Nanobody variants against HypA

The target is the bacterial hydrogenase maturation factor HypA.

Target sequence: MHELSIAMSIIDIAAETSRTHDDARVIAVHLKIGRMSGVVIDALLSAFTIAKEDTVLANAKLMIEDLPVKVRCPKCQCERLADSIQCLCCSVCRTVSAEITQGDELDVVAVELEPLEIRQ

Starting nanobody, numbered sequentially along the chain: QLQLQESGPGLVKPSETLSLTCTVSGGSISLSLHHWGWIRQPPGKGLEWIGHIFNGRNADYNPSLENRVTISVDTSKNQFSLKLSSVTAADTAVYYCARYLPSGYLISHRGQGTLVTVSS

The two are predicted to dock like this:
């Protein structure tokens, strides 16, 4: 259910780009999705397949960059991978961190349009 | 390095409209698939959800405020706003703008807050 709303919003964003480029068909939409975003990628892909029908995205693909959770470790004083979503701990020294620096992304980063065709 | 910053008058007269703007930097409202919204904390009380908006088109408001509140987005300025009409002293609070996780229930980022006092 929530993934369908996200898919519809992706389509709206990409369709606006198409509209400003002479209604060019969309061939790909590039996303960043963090592992703390709460989005199930397979569910989003399924929802997108349904929602894109009869739109300028009918033949489009989602290109997804799946981003791991990172925290700023206060002991190491640098960015580290978090040990897990359940334990936001530095993967090196195991210090708990409250500062998440990556992993909540859900962003459209690029829309690829069909190249202009020369007919005539 | 997503950052949210509240701005607007700190003093509003009773019966007038409270108007605040949240300026977003380090991210894009129009390309983000998060909910964007407002919460407040009256003096000596807990946090109160005011409302949020998804993709510039789907606003949800606290039922206790829905007759007086409007949240809107200005994508060209990468800003979103709060208008709360017919204010009384009960509307005195620290107001925070926020970005929610894509599910819309948990805050991923919050501004520092701005005190708005309703007083003659």

All structures and outcomes here are computed rather than measured, with each effect judged by comparing predicted interfaces.

The first variant makes two edits to the nanobody, Asn55 to Thr in CDR2 and Ser108 to Lys in CDR3. Asn55 grazes target Ser9 and Asp12, while Ser108 rests against target Asp104 and hydrogen-bonds to it. The pair ranks worse than the starting design, which remains the parent. The variant has no reliable placement on HypA. A lysine near an aspartate looks favorable on charge alone, but its effect cannot be separated from that of the threonine.

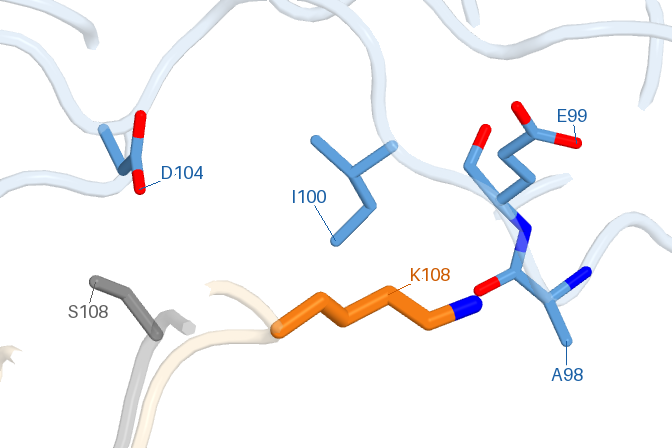
Ser108 to Lys, laid onto the parent's pose near target Glu99, Ile100 and Asp104, with the old side chain gray, the new one orange and target residues blue. Only one of the repeated predictions is pictured each time, with dashes for its possible hydrogen bonds; some don't hold up in repeat predictions, and the text doesn't count them.

Ser32 to Asn alters a CDR1 residue that lightly touches target Leu106 and Asp107. The edit is predicted to be harmful and is dropped. The modelled complex is too uncertain to show new contacts. Both neighbors in the binder, Leu31 and Leu33, form backbone hydrogen bonds with a target strand, so a larger side chain between them may disturb that pairing.

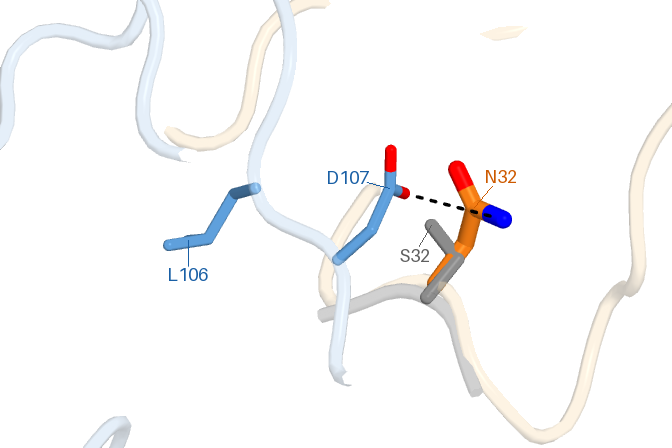
Ser32 to Asn, beside target Leu106 and Asp107.

In CDR2, Arg57 to Tyr replaces a residue that forms a salt bridge with Asp12 on a target helix. This is predicted to be harmless, but it brings no gain and the parent keeps its arginine. Tyrosine makes only a glancing contact with target Asp12. The salt bridge therefore seems to contribute little, as is common for charge pairs exposed to water.

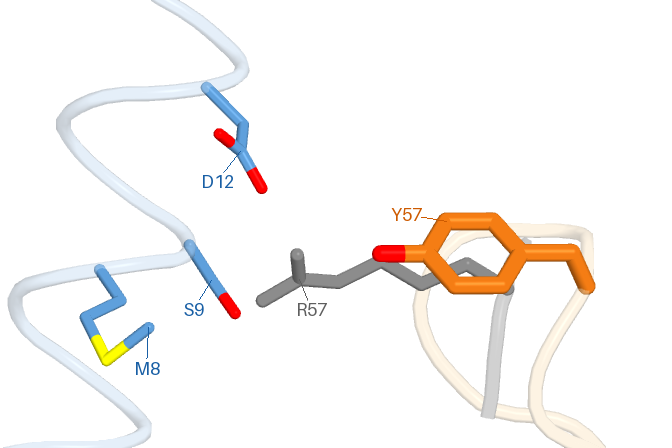
Arg57 to Tyr, with target Met8, Ser9 and Asp12.

Leu31 to Gly removes the side chain from a CDR1 residue whose backbone hydrogen-bonds to the backbone of target Val108. The variant ranks worse, so leucine stays. No dependable binding geometry emerges. Glycine can make the same backbone bond in principle, but its flexibility may leave the loop less ready to lie along the target strand.

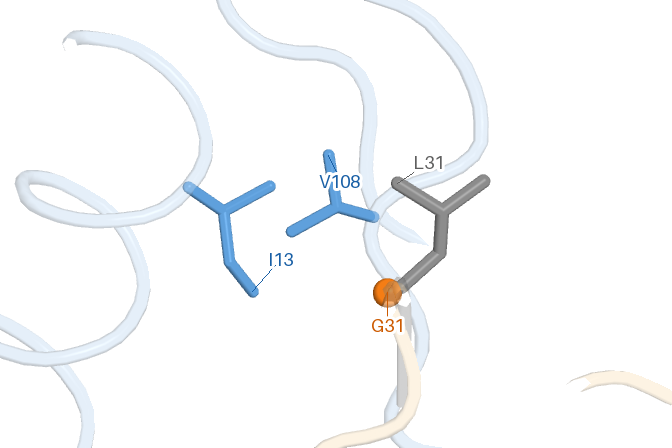
Leu31 to Gly, near target Ile13 and Val108.

Leu31 to Lys puts a long, charged side chain at the same position, opposite target Val108. It is expected to hurt and is not kept. The prediction again leaves the binder's position unresolved. Since both glycine and lysine fall short, leucine's hydrophobic bulk may help to seat the loop, even though its clear contact with HypA is through the backbone.

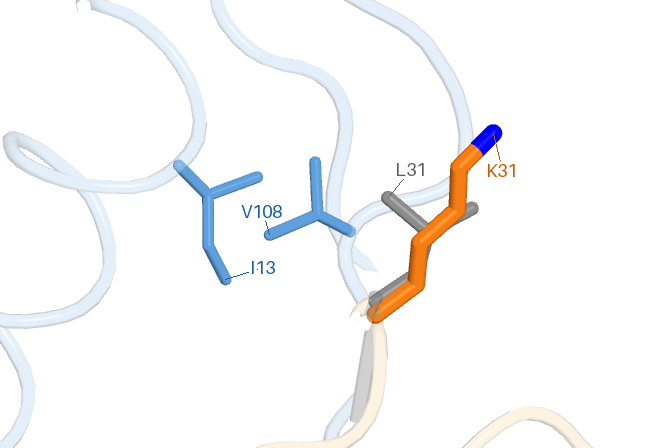
Leu31 to Lys, near target Ile13 and Val108.

His109 to Lys changes a CDR3 residue that only brushes target Asp104. This variant is predicted to bind more tightly and becomes the parent. Lys109 forms a salt bridge with target Asp104 and a hydrogen bond to the backbone of target Ile100. Lysine is longer than histidine and more reliably positive, which probably suits it to this acidic stretch of target loop.

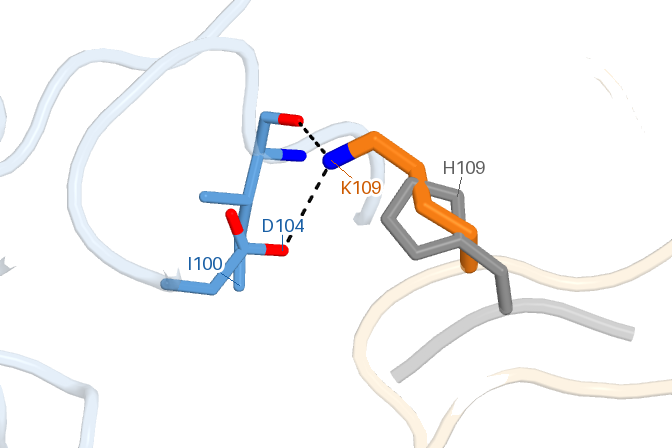
His109 to Lys, with target Ile100 and Asp104.

Ser32 to Arg returns to the CDR1 serine at the fringe of target Leu106 and Asp107. The result ranks worse than the new parent and is set aside. Arginine could in principle pair with the target aspartate, but there is no trustworthy pose to support that. Together with the asparagine variant, this suggests that the position favors a small residue.

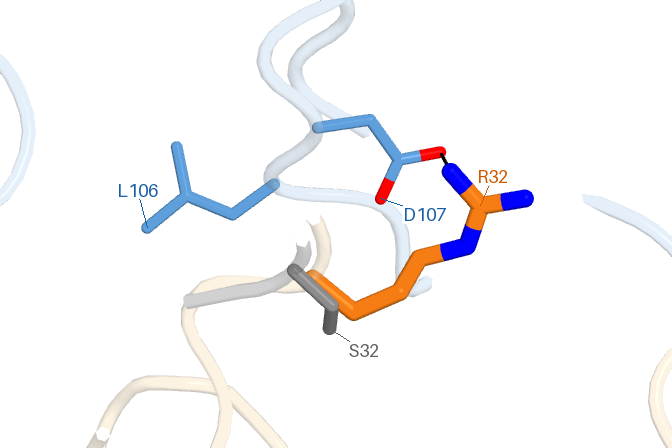
Ser32 to Arg, beside target Leu106 and Asp107.

Leu33 to Pro alters a CDR1 residue with two roles. Its side chain nestles against target Ser9, Ile10 and Leu106, between helix and strand, and its backbone hydrogen-bonds to that of target Leu106. The edit is predicted to be very harmful, and the parent stands. The binder can no longer be placed with confidence. Proline lacks an amide hydrogen and restricts the backbone, so it likely disrupts the strand pairing while also giving up leucine's hydrophobic reach.

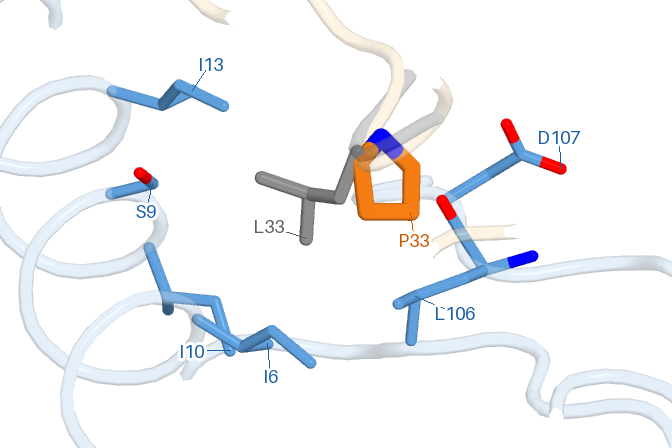
Leu33 to Pro, laid onto the parent's pose among target Ile6, Ser9, Ile10, Ile13 and Leu106.

Tyr100 to Arg edits a CDR3 residue that has no persistent contact with HypA. The variant ranks far better and takes over as the parent. Arg100 makes no lasting contact either. Nearby, the contact with target Ser37 passes from binder Pro102 to binder Leu101. That hints at a change in how CDR3 sits, but the contacts do not explain so large a gain.

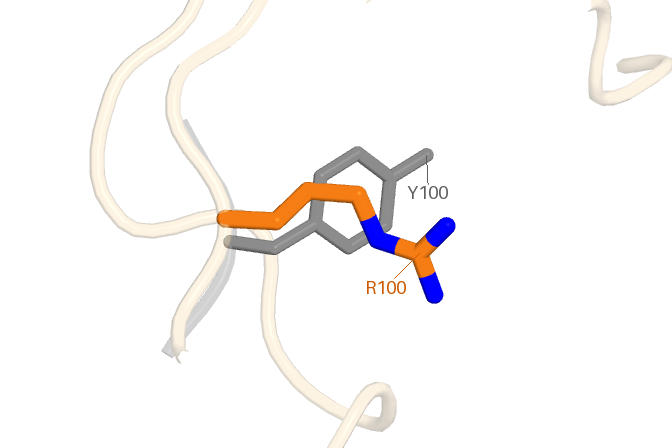
Tyr100 to Arg, with no target residue close enough to be drawn.

Ala59 to Thr adds a hydroxyl group and some bulk at a CDR2 position that does not consistently touch the target. The ranking is essentially unchanged, and the parent keeps alanine. Threonine also stays out of the interface, which fits the neutral result.

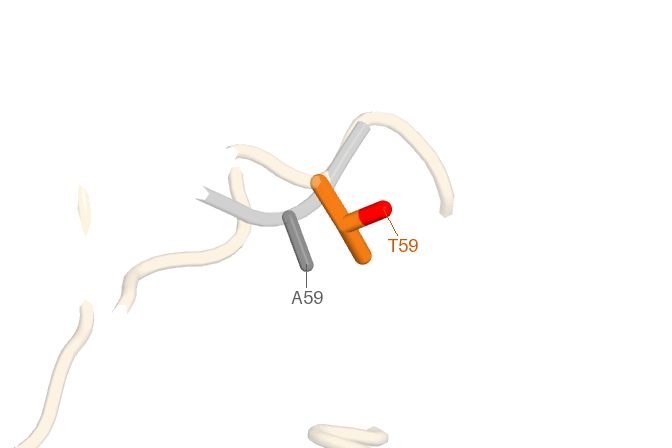
Ala59 to Thr, with no target residue in drawing range.

Leu33 to Val shortens the CDR1 side chain that lies against target Ser9, Ile10 and Leu106. The variant is predicted to bind more weakly, so leucine is retained. Valine keeps the backbone bond with target Leu106 and still meets that residue and Ser9, but it touches target Ile6 in place of Ile10. Elsewhere, binder Ser103 gains contact with target His2, and binder Leu101 loses target Met36. With the backbone bond intact, the likely cost is a poorer fit of the shorter side chain between helix and strand.

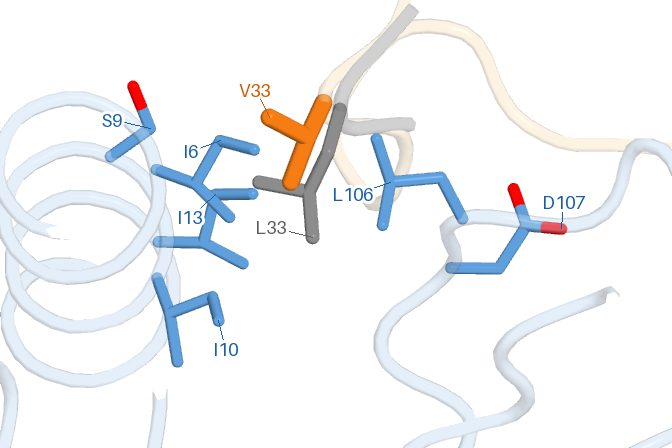
Leu33 to Val, among target Ile6, Ser9, Ile10 and Leu106.

The next variant combines Ala59 to Thr in CDR2 with Ile107 to Pro in CDR3. Neither original residue has a stable contact with HypA. Together the edits are predicted to be helpful, and both are carried forward. The new residues do not engage the target either, but binder Leu101 now reaches target Leu106. Because Thr59 alone is neutral on the same parent, the proline probably supplies the gain, perhaps by holding CDR3 in a suitable shape. A joint effect remains possible.

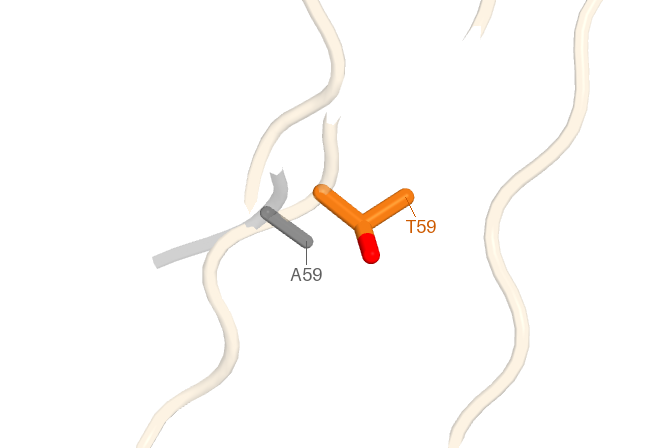
Ala59 to Thr, one of the paired edits, with no target residue near enough to show.

Ser103 to Thr adds a methyl group to a CDR3 residue that hydrogen-bonds to the backbone of target Ser37. The edit is expected to help and joins the parent. Thr103 preserves the bond and also presses against target His2 and Gly38. Binder Pro102 gains contact with target Ile6, and binder Tyr105 with target Ser37 and Gly38. In exchange, packing is lost between binder Leu101 and target Met36, and between binder Ser108 and target Asp104. Threonine seems to fill a little more space while keeping the useful hydroxyl, letting CDR3 settle against the target loop.

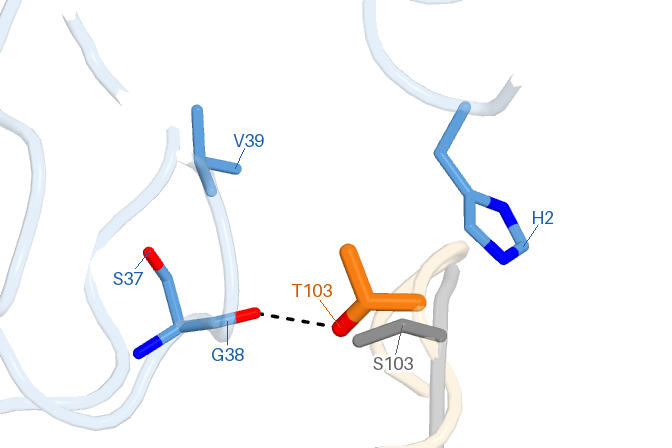
Ser103 to Thr, with target His2, Ser37, Gly38 and Val39.

Leu33 to Gly removes the CDR1 side chain that meets target Ser9, Ile10 and Leu106. This variant ranks far worse and is discarded. The prediction gives no credible arrangement of the two proteins. Glycine presumably leaves the hydrophobic patch uncovered and loosens the backbone that pairs with the strand, which fits the milder loss with valine.

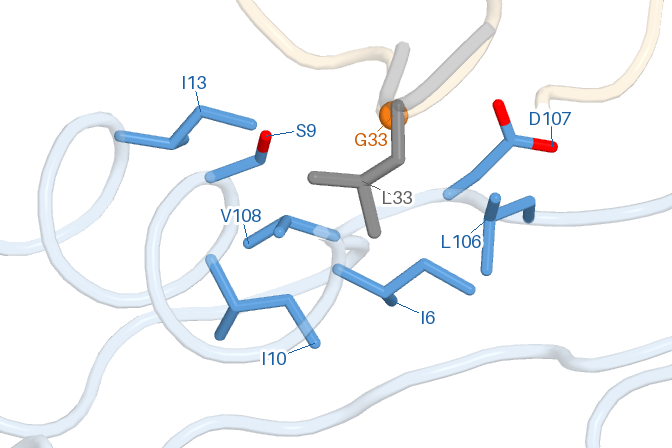
Leu33 to Gly, among target Ile6, Ser9, Ile10, Ile13 and Leu106.

Ser32 to Leu in CDR1 comes together with Pro102 to Ala in CDR3. In the parent, Ser32 skims target Ile13, Leu106 and Asp107, while Pro102 sits against target Ile6 and Leu106 and hydrogen-bonds through its backbone to target His2. The combination is expected to hurt badly, and neither edit is kept. Its pose is too uncertain to interpret. Crowding at position 32 and loss of the rigid proline ring are both plausible causes, and this variant cannot distinguish them.

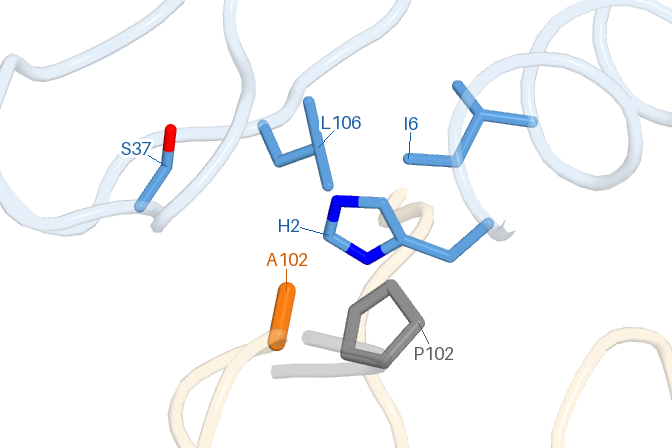
Pro102 to Ala, with target His2, Ile6, Ser37 and Leu106.

His35 to Ala in CDR1 is paired with Pro102 to Leu in CDR3. His35 has no regular contact with HypA, whereas Pro102 engages target His2, Ile6 and Leu106. The variant ranks worse, leaving the parent unchanged. Leu102 touches target His2 but lacks the hydrogen bond and the contacts with target Ile6 and Leu106. Binder Tyr105 loses target Ser37 and Gly38, and binder Leu106 loses target Met36. Meanwhile binder Phe54 gains target Ser5 and Ser9, and binder Ser108 regains target Asp104. The pattern suggests that CDR3 shifts without its proline, although the edit at position 35 may contribute.

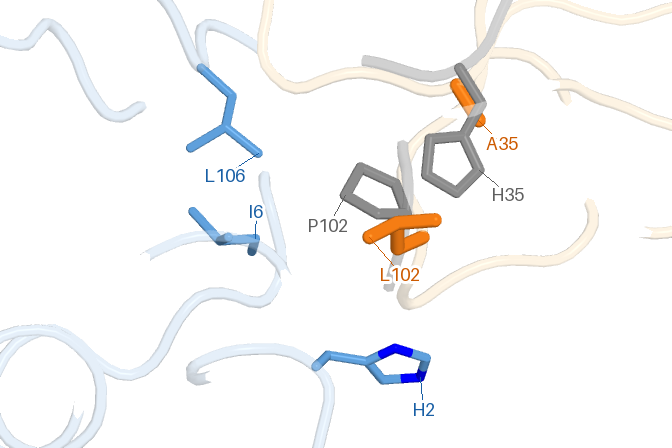
Pro102 to Leu and His35 to Ala, with target His2, Ile6 and Leu106.

The best design overall carries Ala59 to Thr, Tyr100 to Arg, Ser103 to Thr, Ile107 to Pro and His109 to Lys. It ranks far better than the start, and its interface is predicted with confidence.

Final nanobody: QLQLQESGPGLVKPSETLSLTCTVSGGSISLSLHHWGWIRQPPGKGLEWIGHIFNGRNTDYNPSLENRVTISVDTSKNQFSLKLSSVTAADTAVYYCARRLPTGYLPSKRGQGTLVTVSS

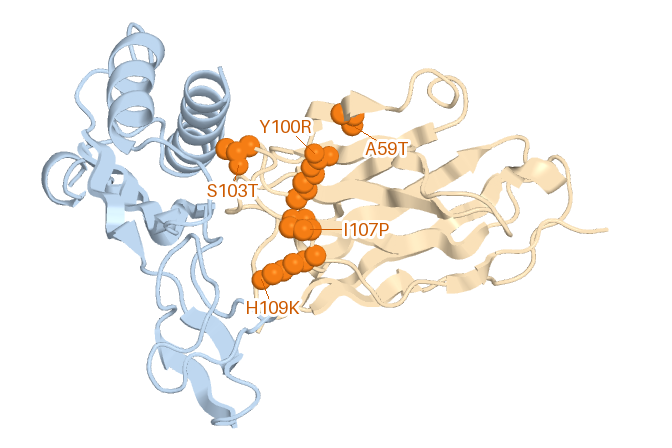
The whole final complex, with HypA pale blue, the nanobody pale orange and the side chains that differ from the start as orange spheres.

The predictions favor a binder whose CDR1 pairs backbone to backbone with the HypA strand at Leu106 and Val108. Binder position 33 is best served by leucine, which spans the gap between that strand and the target helix at Ser9 and Ile10. Valine ranks worse there, and glycine and proline far worse. Leucine is also preferred to glycine or lysine at binder position 31, and a small serine to asparagine or arginine at position 32.

Around target Asp104, the predictions favor positive charge and hydrogen bonding. Binder Arg99 and Lys109 form salt bridges with it and binder His34 bonds to its backbone, though of these only position 109 is tested by an edit. The salt bridge from binder Arg57 to target Asp12 appears more dispensable, since tyrosine does about as well.

Along CDR3, the favored design covers the target loop from Met36 to Gly38 with binder Leu101, Thr103, Tyr105 and Leu106, the threonine offering both a hydroxyl and a methyl group. Binder Pro102 lies against target Ile6 and Leu106 and is safest left in place, although both of its replacements come with a second edit. Positions outside the contact surface count too: the predictions favor arginine over tyrosine at binder position 100 and probably proline at 107, possibly because they shape the loop that meets HypA.